Q: The target is the sigma 54 modulation/S30EA ribosomal C-terminal domain-containing protein from Mycobacteriales.

Target sequence: MATAPLARPNPPAVDHTGRAVFIRRKPVVLRRATPLQAVAVMDAMDYDAHLFTDAETGEDAMVYRAGPSGLRLSRQRQVYPPGWAWSPRASGPPAPLTVNSRATPALTESSAVFRAREHAFHLLFYTEVATGRGNLLYPRYDGNLGIIAAAQRV

Starting minibinder: MNEEKEKVKKELLEVIEEFKKVLVKEKALDEEDKENLEDYIKWIKKNDDFEKLVKAVQKLPSEYKNSKVYKKIKPYIDRMLELAEILEKLVKKQ

Folding the sequences together gives this model.
Amino acid sequence: MATAPLARPNPPAVDHTGRAVFIRRKPVVLRRATPLQAVAVMDAMDYDAHLFTDAETGEDAMVYRAGPSGLRLSRQRQVYPPGWAWSPRASGPPAPLTVNSRATPALTESSAVFRAREHAFHLLFYTEVATGRGNLLYPRYDGNLGIIAAAQRV
Amino acid sequence: MNEEKEKVKKELLEVIEEFKKVLVKEKALDEEDKENLEDYIKWIKKNDDFEKLVKAVQKLPSEYKNSKVYKKIKPYIDRMLELAEILEKLVKKQ
């Protein structure tokens, strides 16, 4: 858990009831992994989602629980051909992994927060326009928002 | 030849729309699934690489095989595969 200190919070956002909401940013150097290795980490740690750098494509990515298979992958860049089911199930573990076809949205932090508050959301994976890296915006249990921000160590 | 291919593509797209309707009715698609399926349909309309289509349709049953939804969607999956294989053969003749 050696991470940079949280960046200074942006001015508080306000929730649908008028309460101030703070953003906690955690810069993280993402671990390089295959999607299947990332699923294994997610399962071992009992996470609902896991942000990583995809060893197969070099882009940031997230695995998370969703869809008919129960596992989904989002990557920063668009996938061709488009498809919604591709992981083999027949020969073995792990559970099938569906892949989103669309690129993640390219957003500023403020736009990501606005989008997340516009909808009932659990997680928002986006490409931060300032860095080109994948960020994960999530609700904290204290009612504030968290951002895991992919960072370059050097 | 092009007329037959376009007729079969139209039939395939119609079957895919009915398949989508069944999945929606059974609450088997979240919003991301719907978006992915929409992009897939757009790709089919513009693309003649039906070998990839056949492979994609062949994988659909594995996600649903052990569910109550499978019996409802199986006829559509079977028809989609049949049409995809016809299209693959028609494109090879070009």

Every structure and binding effect here is computed rather than measured.

What happens when binder Asp30 is changed to Glu?

A: Asp30, in a loop, forms a salt bridge with target Arg72. The mutant ranks worse than the starting design, which remains the incumbent, the best so far. No reliable bound arrangement emerges. Since the charge is kept, the longer side chain may place it poorly.

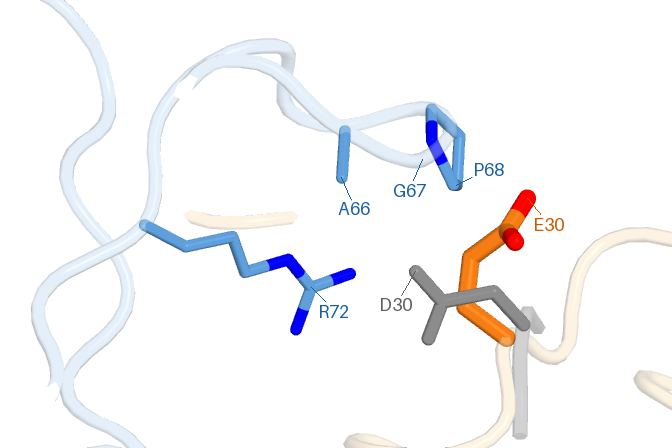
Asp30 to Glu near target Pro68 and Arg72, with the old side chain gray, the new one orange and target residues blue. Each close-up shows one of several predicted models, with close polar atoms joined by dashes; only those that persist from model to model count as bonds in the text.

Q: What about Glu32 to Ala?

A: Glu32, on helix 2, lies against target Tyr64 and Arg72, hydrogen bonding to the first and forming a salt bridge with the second. Computed binding goes down, and the binder's placement becomes uncertain. Alanine can make neither polar interaction, which probably explains the drop.

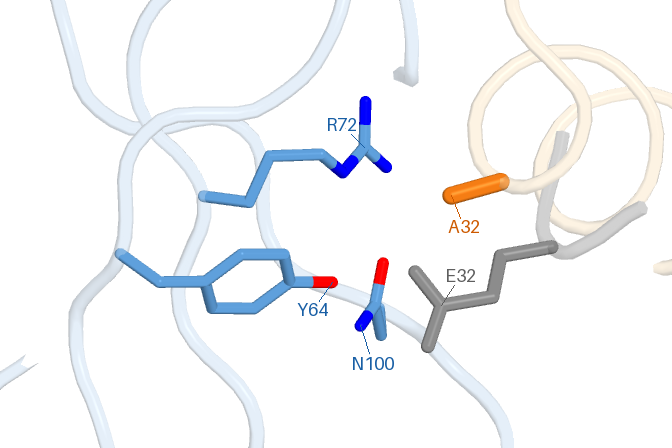
Glu32 to Ala beside target Tyr64, Arg72 and Asn100.

Q: And Phe19 to Arg, Glu32 to Gln and Asn36 to Ile together?

A: Phe19, on helix 1, rests on target Trp84, and Glu32 pairs with target Arg72. Asn36, on helix 2, hydrogen bonds to the target's Asn100 and Ser101 backbone. The predicted effect is negative, with no dependable complex to inspect. An aromatic ring, an acid and a hydrogen-bonding amide disappear together, so no single replacement can be blamed.

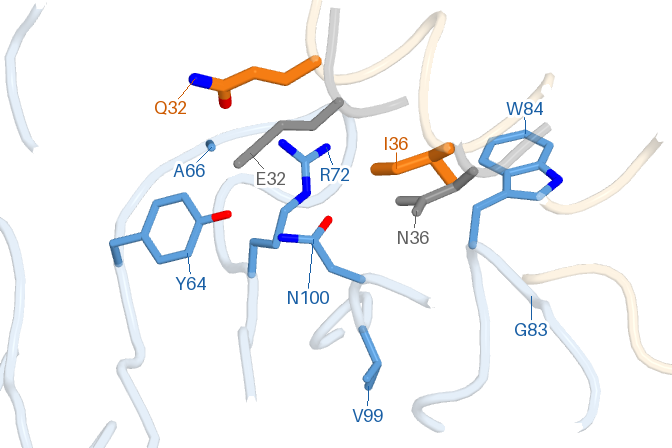
Asn36 to Ile and Glu32 to Gln, overlaid on the earlier pose near target Tyr64, Arg72 and Asn100.

Q: What does Glu32 to Gln do alone?

A: It neutralizes the acid facing target Tyr64 and Arg72, and is predicted to impair binding. The binder has no clear placement. Glutamine keeps roughly the same shape and can still hydrogen bond, so this result and the alanine mutant both suggest that the negative charge matters.

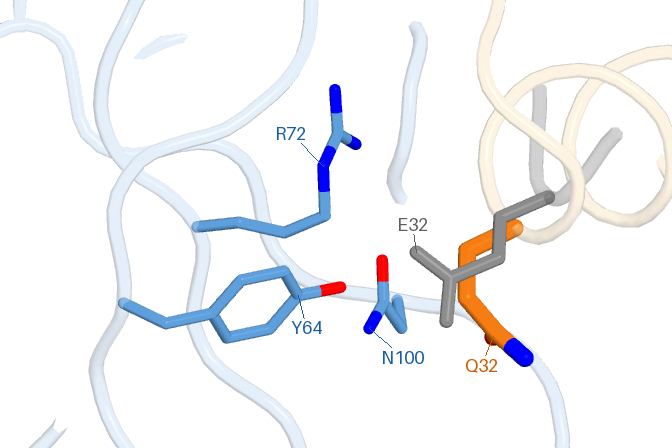
Glu32 to Gln beside target Tyr64, Arg72 and Asn100.

Q: How about changing the binder's own Tyr64 to Met?

A: That helix 3 tyrosine leans on target Pro68. The replacement is predicted to be harmless, ranking about level, and is not carried forward. Methionine only grazes target Trp84, so the ring's contact with the proline seems to contribute little in this design.

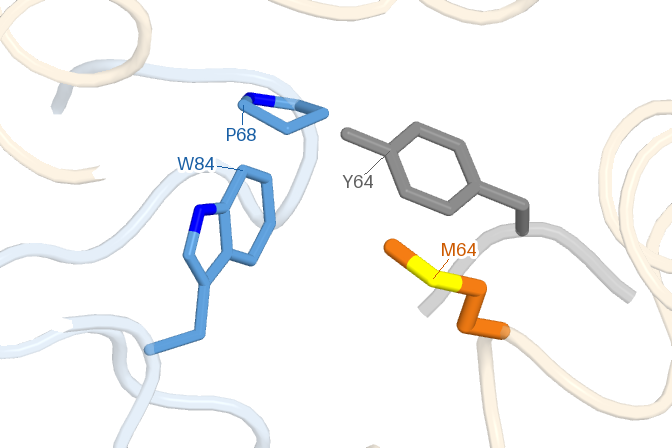
Binder Tyr64 to Met with target Pro68 and Trp84.

Q: What comes of Asp33 to Ser, Glu35 to Asp, Glu38 to Gln and Glu63 to Leu?

A: On helix 2, Asp33 pairs with target Arg72 and Glu35 with target Arg102, which Glu38 just brushes. Glu63, on helix 3, has no lasting contact. This mutant ranks worse and yields no trustworthy pose. Removing or shortening acids near the arginines is a plausible cause, though the effects cannot be separated.

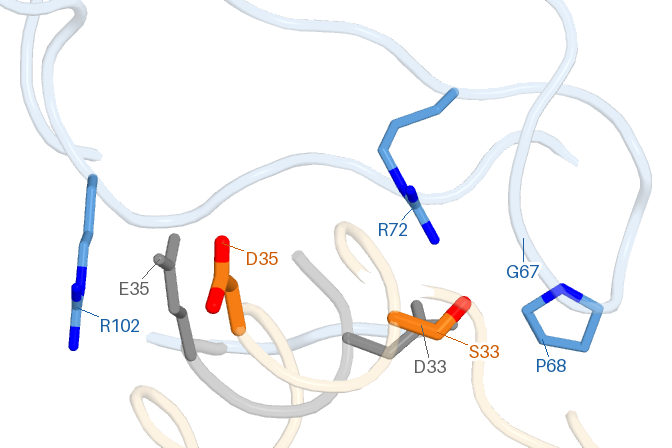
Asp33 to Ser and Glu35 to Asp, overlaid on the earlier pose near target Arg72 and Arg102.

Q: And Leu23 to Asp, Asp33 to Gly, Glu35 to Thr and Leu60 to Ile?

A: Leu23, on helix 1, skims target Trp84, while Leu60, on helix 3, sits against it. Asp33 and Glu35 pair with the target arginines as before. The combination is predicted to be harmful, and its contacts are unresolved. Lost salt bridges could be responsible, as could a helix loosened by glycine or a charge introduced near the tryptophan.

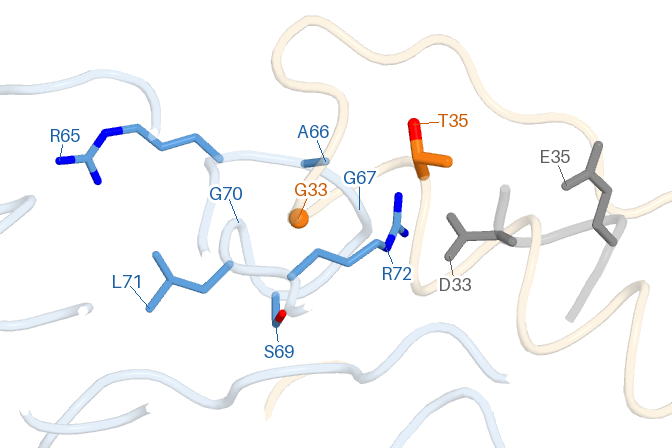
Asp33 to Gly and Glu35 to Thr, overlaid on the earlier pose with target Arg65, Ser69 and Arg72.

Q: What does Asn36 to Asp do?

A: Asn36 hydrogen bonds to the target's Asn100 and Ser101 backbone. Computed binding goes down, leaving no convincing bound model. Aspartate is similar in size, but its side chain cannot donate a hydrogen bond. Neither can the earlier isoleucine, so this site may need a donor.

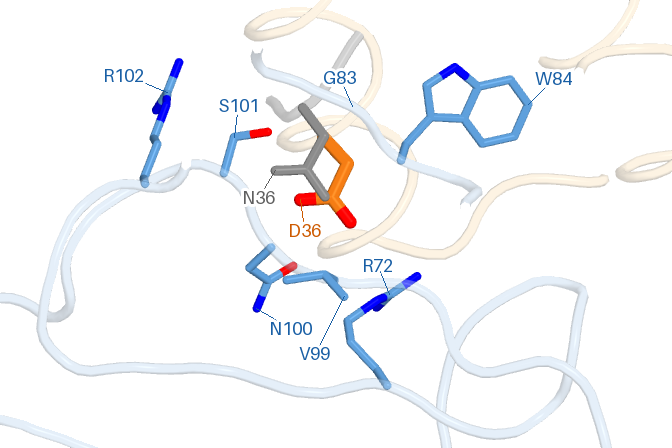
Asn36 to Asp, overlaid on the earlier pose near target Asn100, Ser101 and Arg102.

Q: How does Lys59 to Phe fare?

A: Lys59, on helix 3, lies against target Trp86. The replacement is predicted to improve binding, and this mutant becomes the incumbent. The binder shifts, with Phe59 settling on target Trp84. Binder Asp39 gains a hydrogen bond to target Ser101, while binder Lys55 and Glu63 meet target Trp84 and Thr98, respectively. An aromatic ring probably suits this tryptophan-rich patch better than a charged chain does.

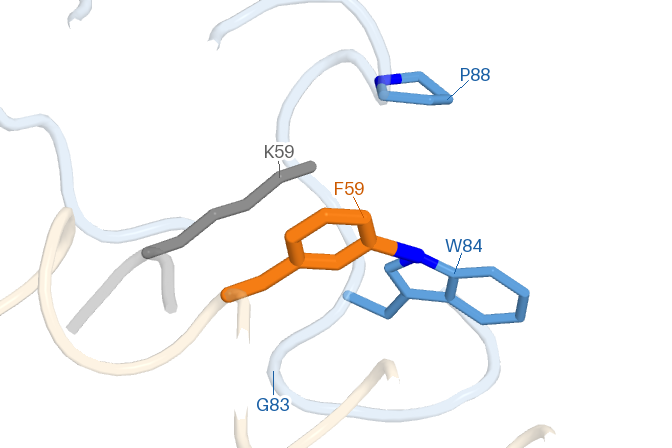
Lys59 to Phe near target Trp84 and Pro88, with the old binder overlaid on the new pose.

Q: What about Trp43 to His?

A: In the incumbent, this helix 2 tryptophan covers target Tyr80, Pro81 and Pro82. The predicted effect is strongly negative, and the binder cannot be placed with confidence. Histidine is likely too small and polar to cover that surface.

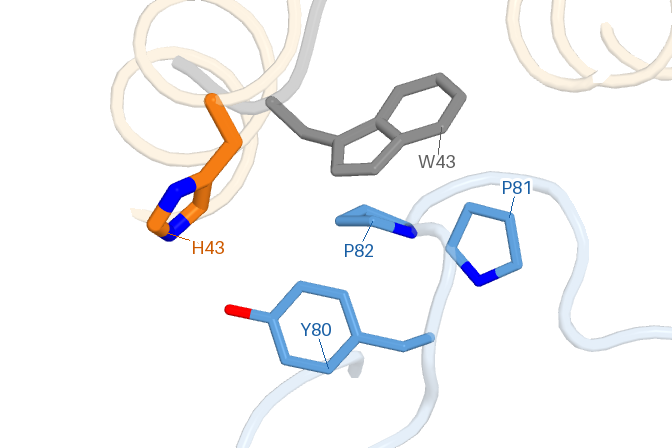
Trp43 to His, overlaid on the earlier pose beside target Tyr80, Pro81 and Pro82.

Q: And Glu35 to Lys, Lys52 to His, Phe59 to Gln and Ser67 to Tyr?

A: Glu35 pairs with target Arg102, Lys52 and Phe59 of helix 3 contact target Trp84, and the binder's loop residue Ser67 touches target Pro68. The mutant ranks far worse, with no well-defined complex. Lysine may repel the arginine, and glutamine gives up aromatic packing, but neither effect is isolated.

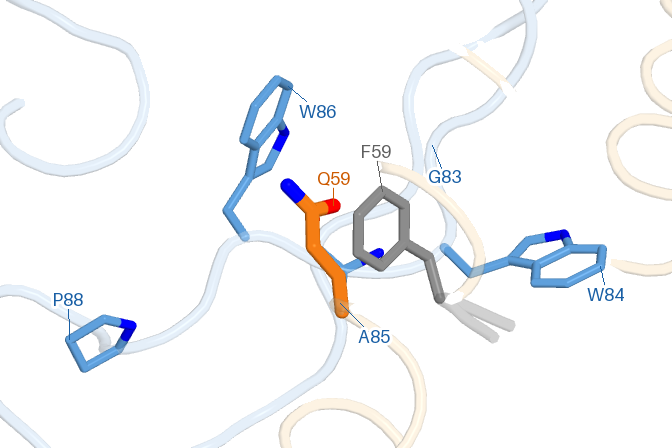
Phe59 to Gln near target Trp84, Ala85 and Trp86.

Q: What follows from Lys52 to Arg, Lys55 to Glu and Pro61 to Ala?

A: All lie on helix 3, where both lysines touch target Trp84 and Pro61 has no stable target contact. Computed binding goes up sharply, making this the incumbent. Arg52 keeps the tryptophan contact and hydrogen bonds to the backbone of target Pro82, while Glu55 hardly reaches the tryptophan. Binder Glu38 gains a salt bridge with target Arg102, and binder Ala56 meets target Trp84. Binder Asp39 trades packing on target Pro82 for Ser101, and binder Ser67 leaves target Pro68. The new polar contacts may help, as may removing a proline from a helix, but the credit belongs to the set.

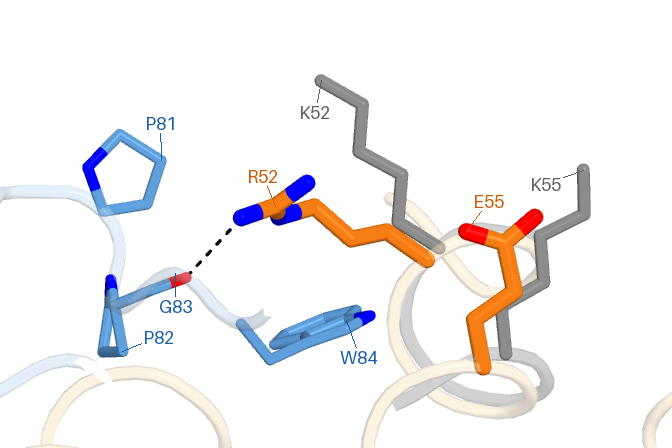
Lys52 to Arg and Lys55 to Glu near target Pro82 and Trp84, with the old binder overlaid on the new pose.

Q: How about Glu63 to Phe?

A: Glu63 now touches target Pro68, hydrogen bonds to target Thr98 and shares a backbone hydrogen bond with target Ser69. The replacement is predicted to be very harmful. Phenylalanine spreads over target Pro68, Ser69, Ala85, Pro96 and Thr98, but those hydrogen bonds vanish. Binder Glu38 and Asp39 also lose their links to target Arg102 and Ser101, respectively. Extra packing apparently cannot repay the lost polar interactions.

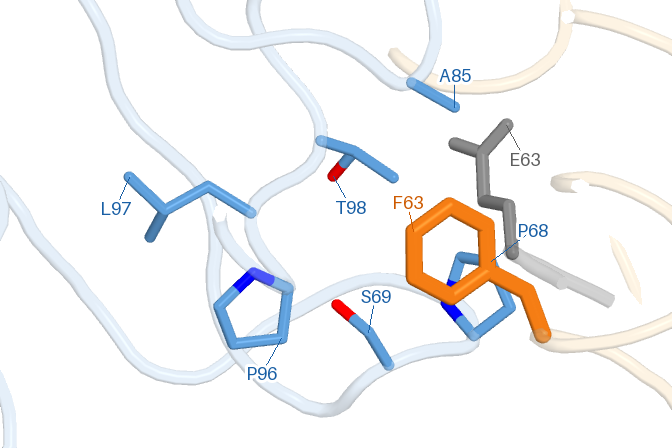
Glu63 to Phe among target Pro68, Ser69, Pro96 and Thr98.

Q: What happens with Ala56 to Lys, Phe59 to Lys and Val91 to Ile?

A: Ala56 touches target Trp84, and Phe59 now nestles among target Trp84, Trp86, Pro96, Leu97 and Thr98. Val91, on helix 4, makes no consistent contact. Computed binding goes down steeply. The binder shifts, none of the new side chains holds on to the target, and other contacts lapse, including binder Ser62 with target Trp86. The lysines probably suit this largely nonpolar patch poorly.

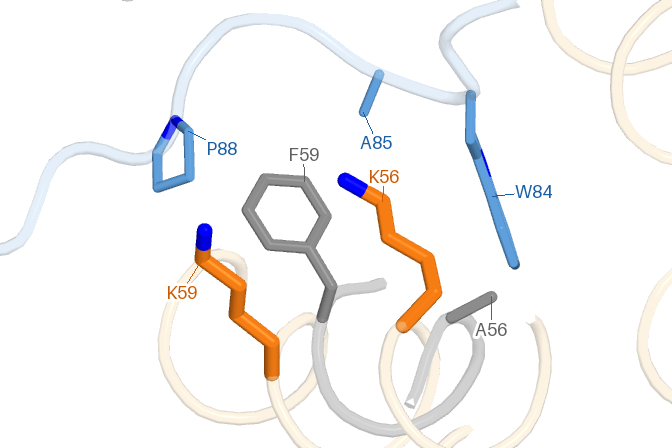
Phe59 to Lys and Ala56 to Lys near target Trp84 and Ala85, with the old binder overlaid on the new pose.

Q: And Glu31 to Gln, Lys42 to Asn, Ala56 to Ile and Asn66 to Gly?

A: On helix 2, Glu31 has no regular target partner and Lys42 sits near the like charge of target Arg102. On helix 3, Ala56 contacts target Trp84 and Asn66 brushes target Pro68. The predicted effect is positive, and the mutant takes over as incumbent. Ile56 and now Glu55 rest on target Trp84, although binder Glu63 loses its backbone hydrogen bond to target Ser69. Gln31 and Asn42 make no persistent contact, and Gly66 still only grazes the proline. A larger nonpolar side chain on the tryptophan and less charge repulsion could both contribute.

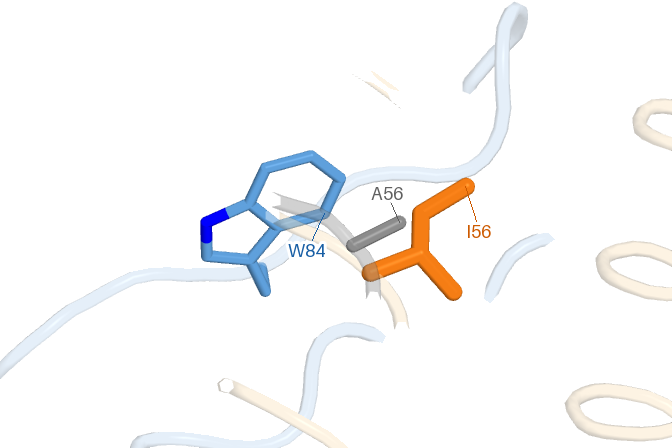
Ala56 to Ile beside target Trp84.

Q: What about Glu35 to Asp, Glu38 to Ala, Arg52 to Phe and Glu63 to Gln?

A: Glu35 and Glu38 pair with target Arg102. Arg52 touches target Pro81 and Trp84 and hydrogen bonds to the target's Pro82 backbone, while Glu63 touches target Pro68 and hydrogen bonds to target Thr98. The mutant ranks far worse. Asp35 keeps its salt bridge, but Ala38 loses contact. Phe52 lies on target Pro82 and Gln63 on target Pro68 and Ser69, both without the former hydrogen bonds. These polar losses probably add up, in unknown proportions.

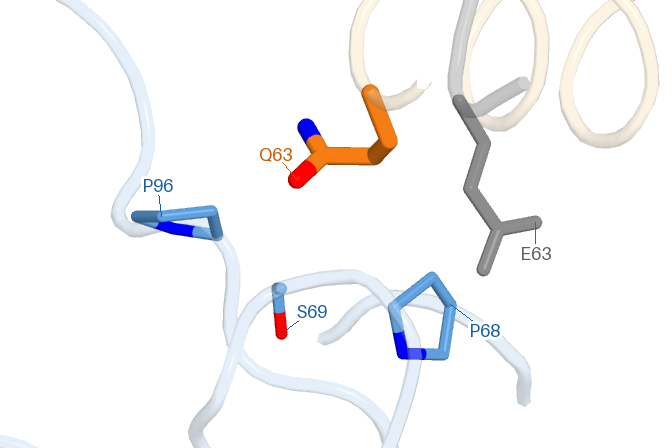
Glu63 to Gln near target Pro68, Ser69 and Pro96, with the old binder overlaid on the new pose.

Q: Which design ranks best overall?

A: The incumbent, which carries Glu31 to Gln, Lys42 to Asn, Lys52 to Arg, Lys55 to Glu, Ala56 to Ile, Lys59 to Phe, Pro61 to Ala and Asn66 to Gly. Its predicted binding is far better than the starting design's, and its interface is modelled with confidence.

Its sequence is: MNEEKEKVKKELLEVIEEFKKVLVKEKALDQEDKENLEDYINWIKKNDDFERLVEIVQFLASEYKGSKVYKKIKPYIDRMLELAEILEKLVKKQ

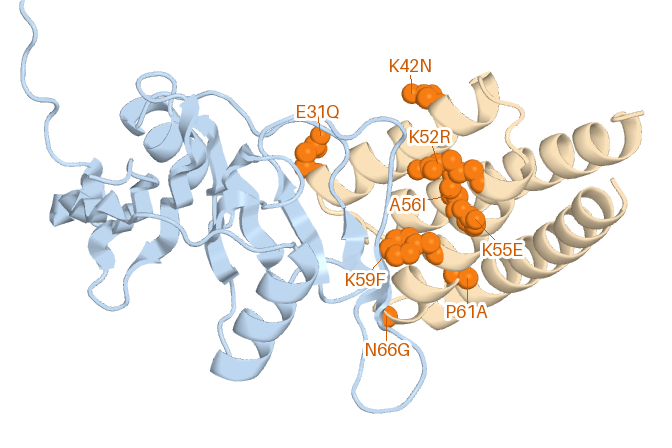
The whole final complex, with the target pale blue, the binder pale orange and side chains that differ from the start as orange spheres.

Q: What does this target want from a binder?

A: The predictions favor acids facing the target's arginines: binder Asp30, Glu32 and Asp33 at target Arg72, and binder Glu35, Glu38 and Asp39 at target Arg102. Among them, binder Asn36 is favored as a neutral amide that hydrogen bonds to target Asn100 and Ser101.

They also favor large nonpolar surfaces over the target's prolines and tryptophans. Binder Trp43 covers target Tyr80 through Pro82, and binder Tyr40, Ile56 and Phe59 gather around target Trp84, with Phe59 the only gain traced to a single replacement. Nearby, binder Arg52 and Glu63 supply hydrogen bonds to the target's Pro82 backbone and Thr98, respectively.

On the binder, the predictions argue against lengthening Asp30, neutralizing Glu32, making Asn36 acidic, shrinking Trp43 or trading Glu63 for an aromatic ring. Less directly, the combined mutants suggest avoiding lysine at positions 56 and 59, positive charge near target Arg102, and proline within helix 3.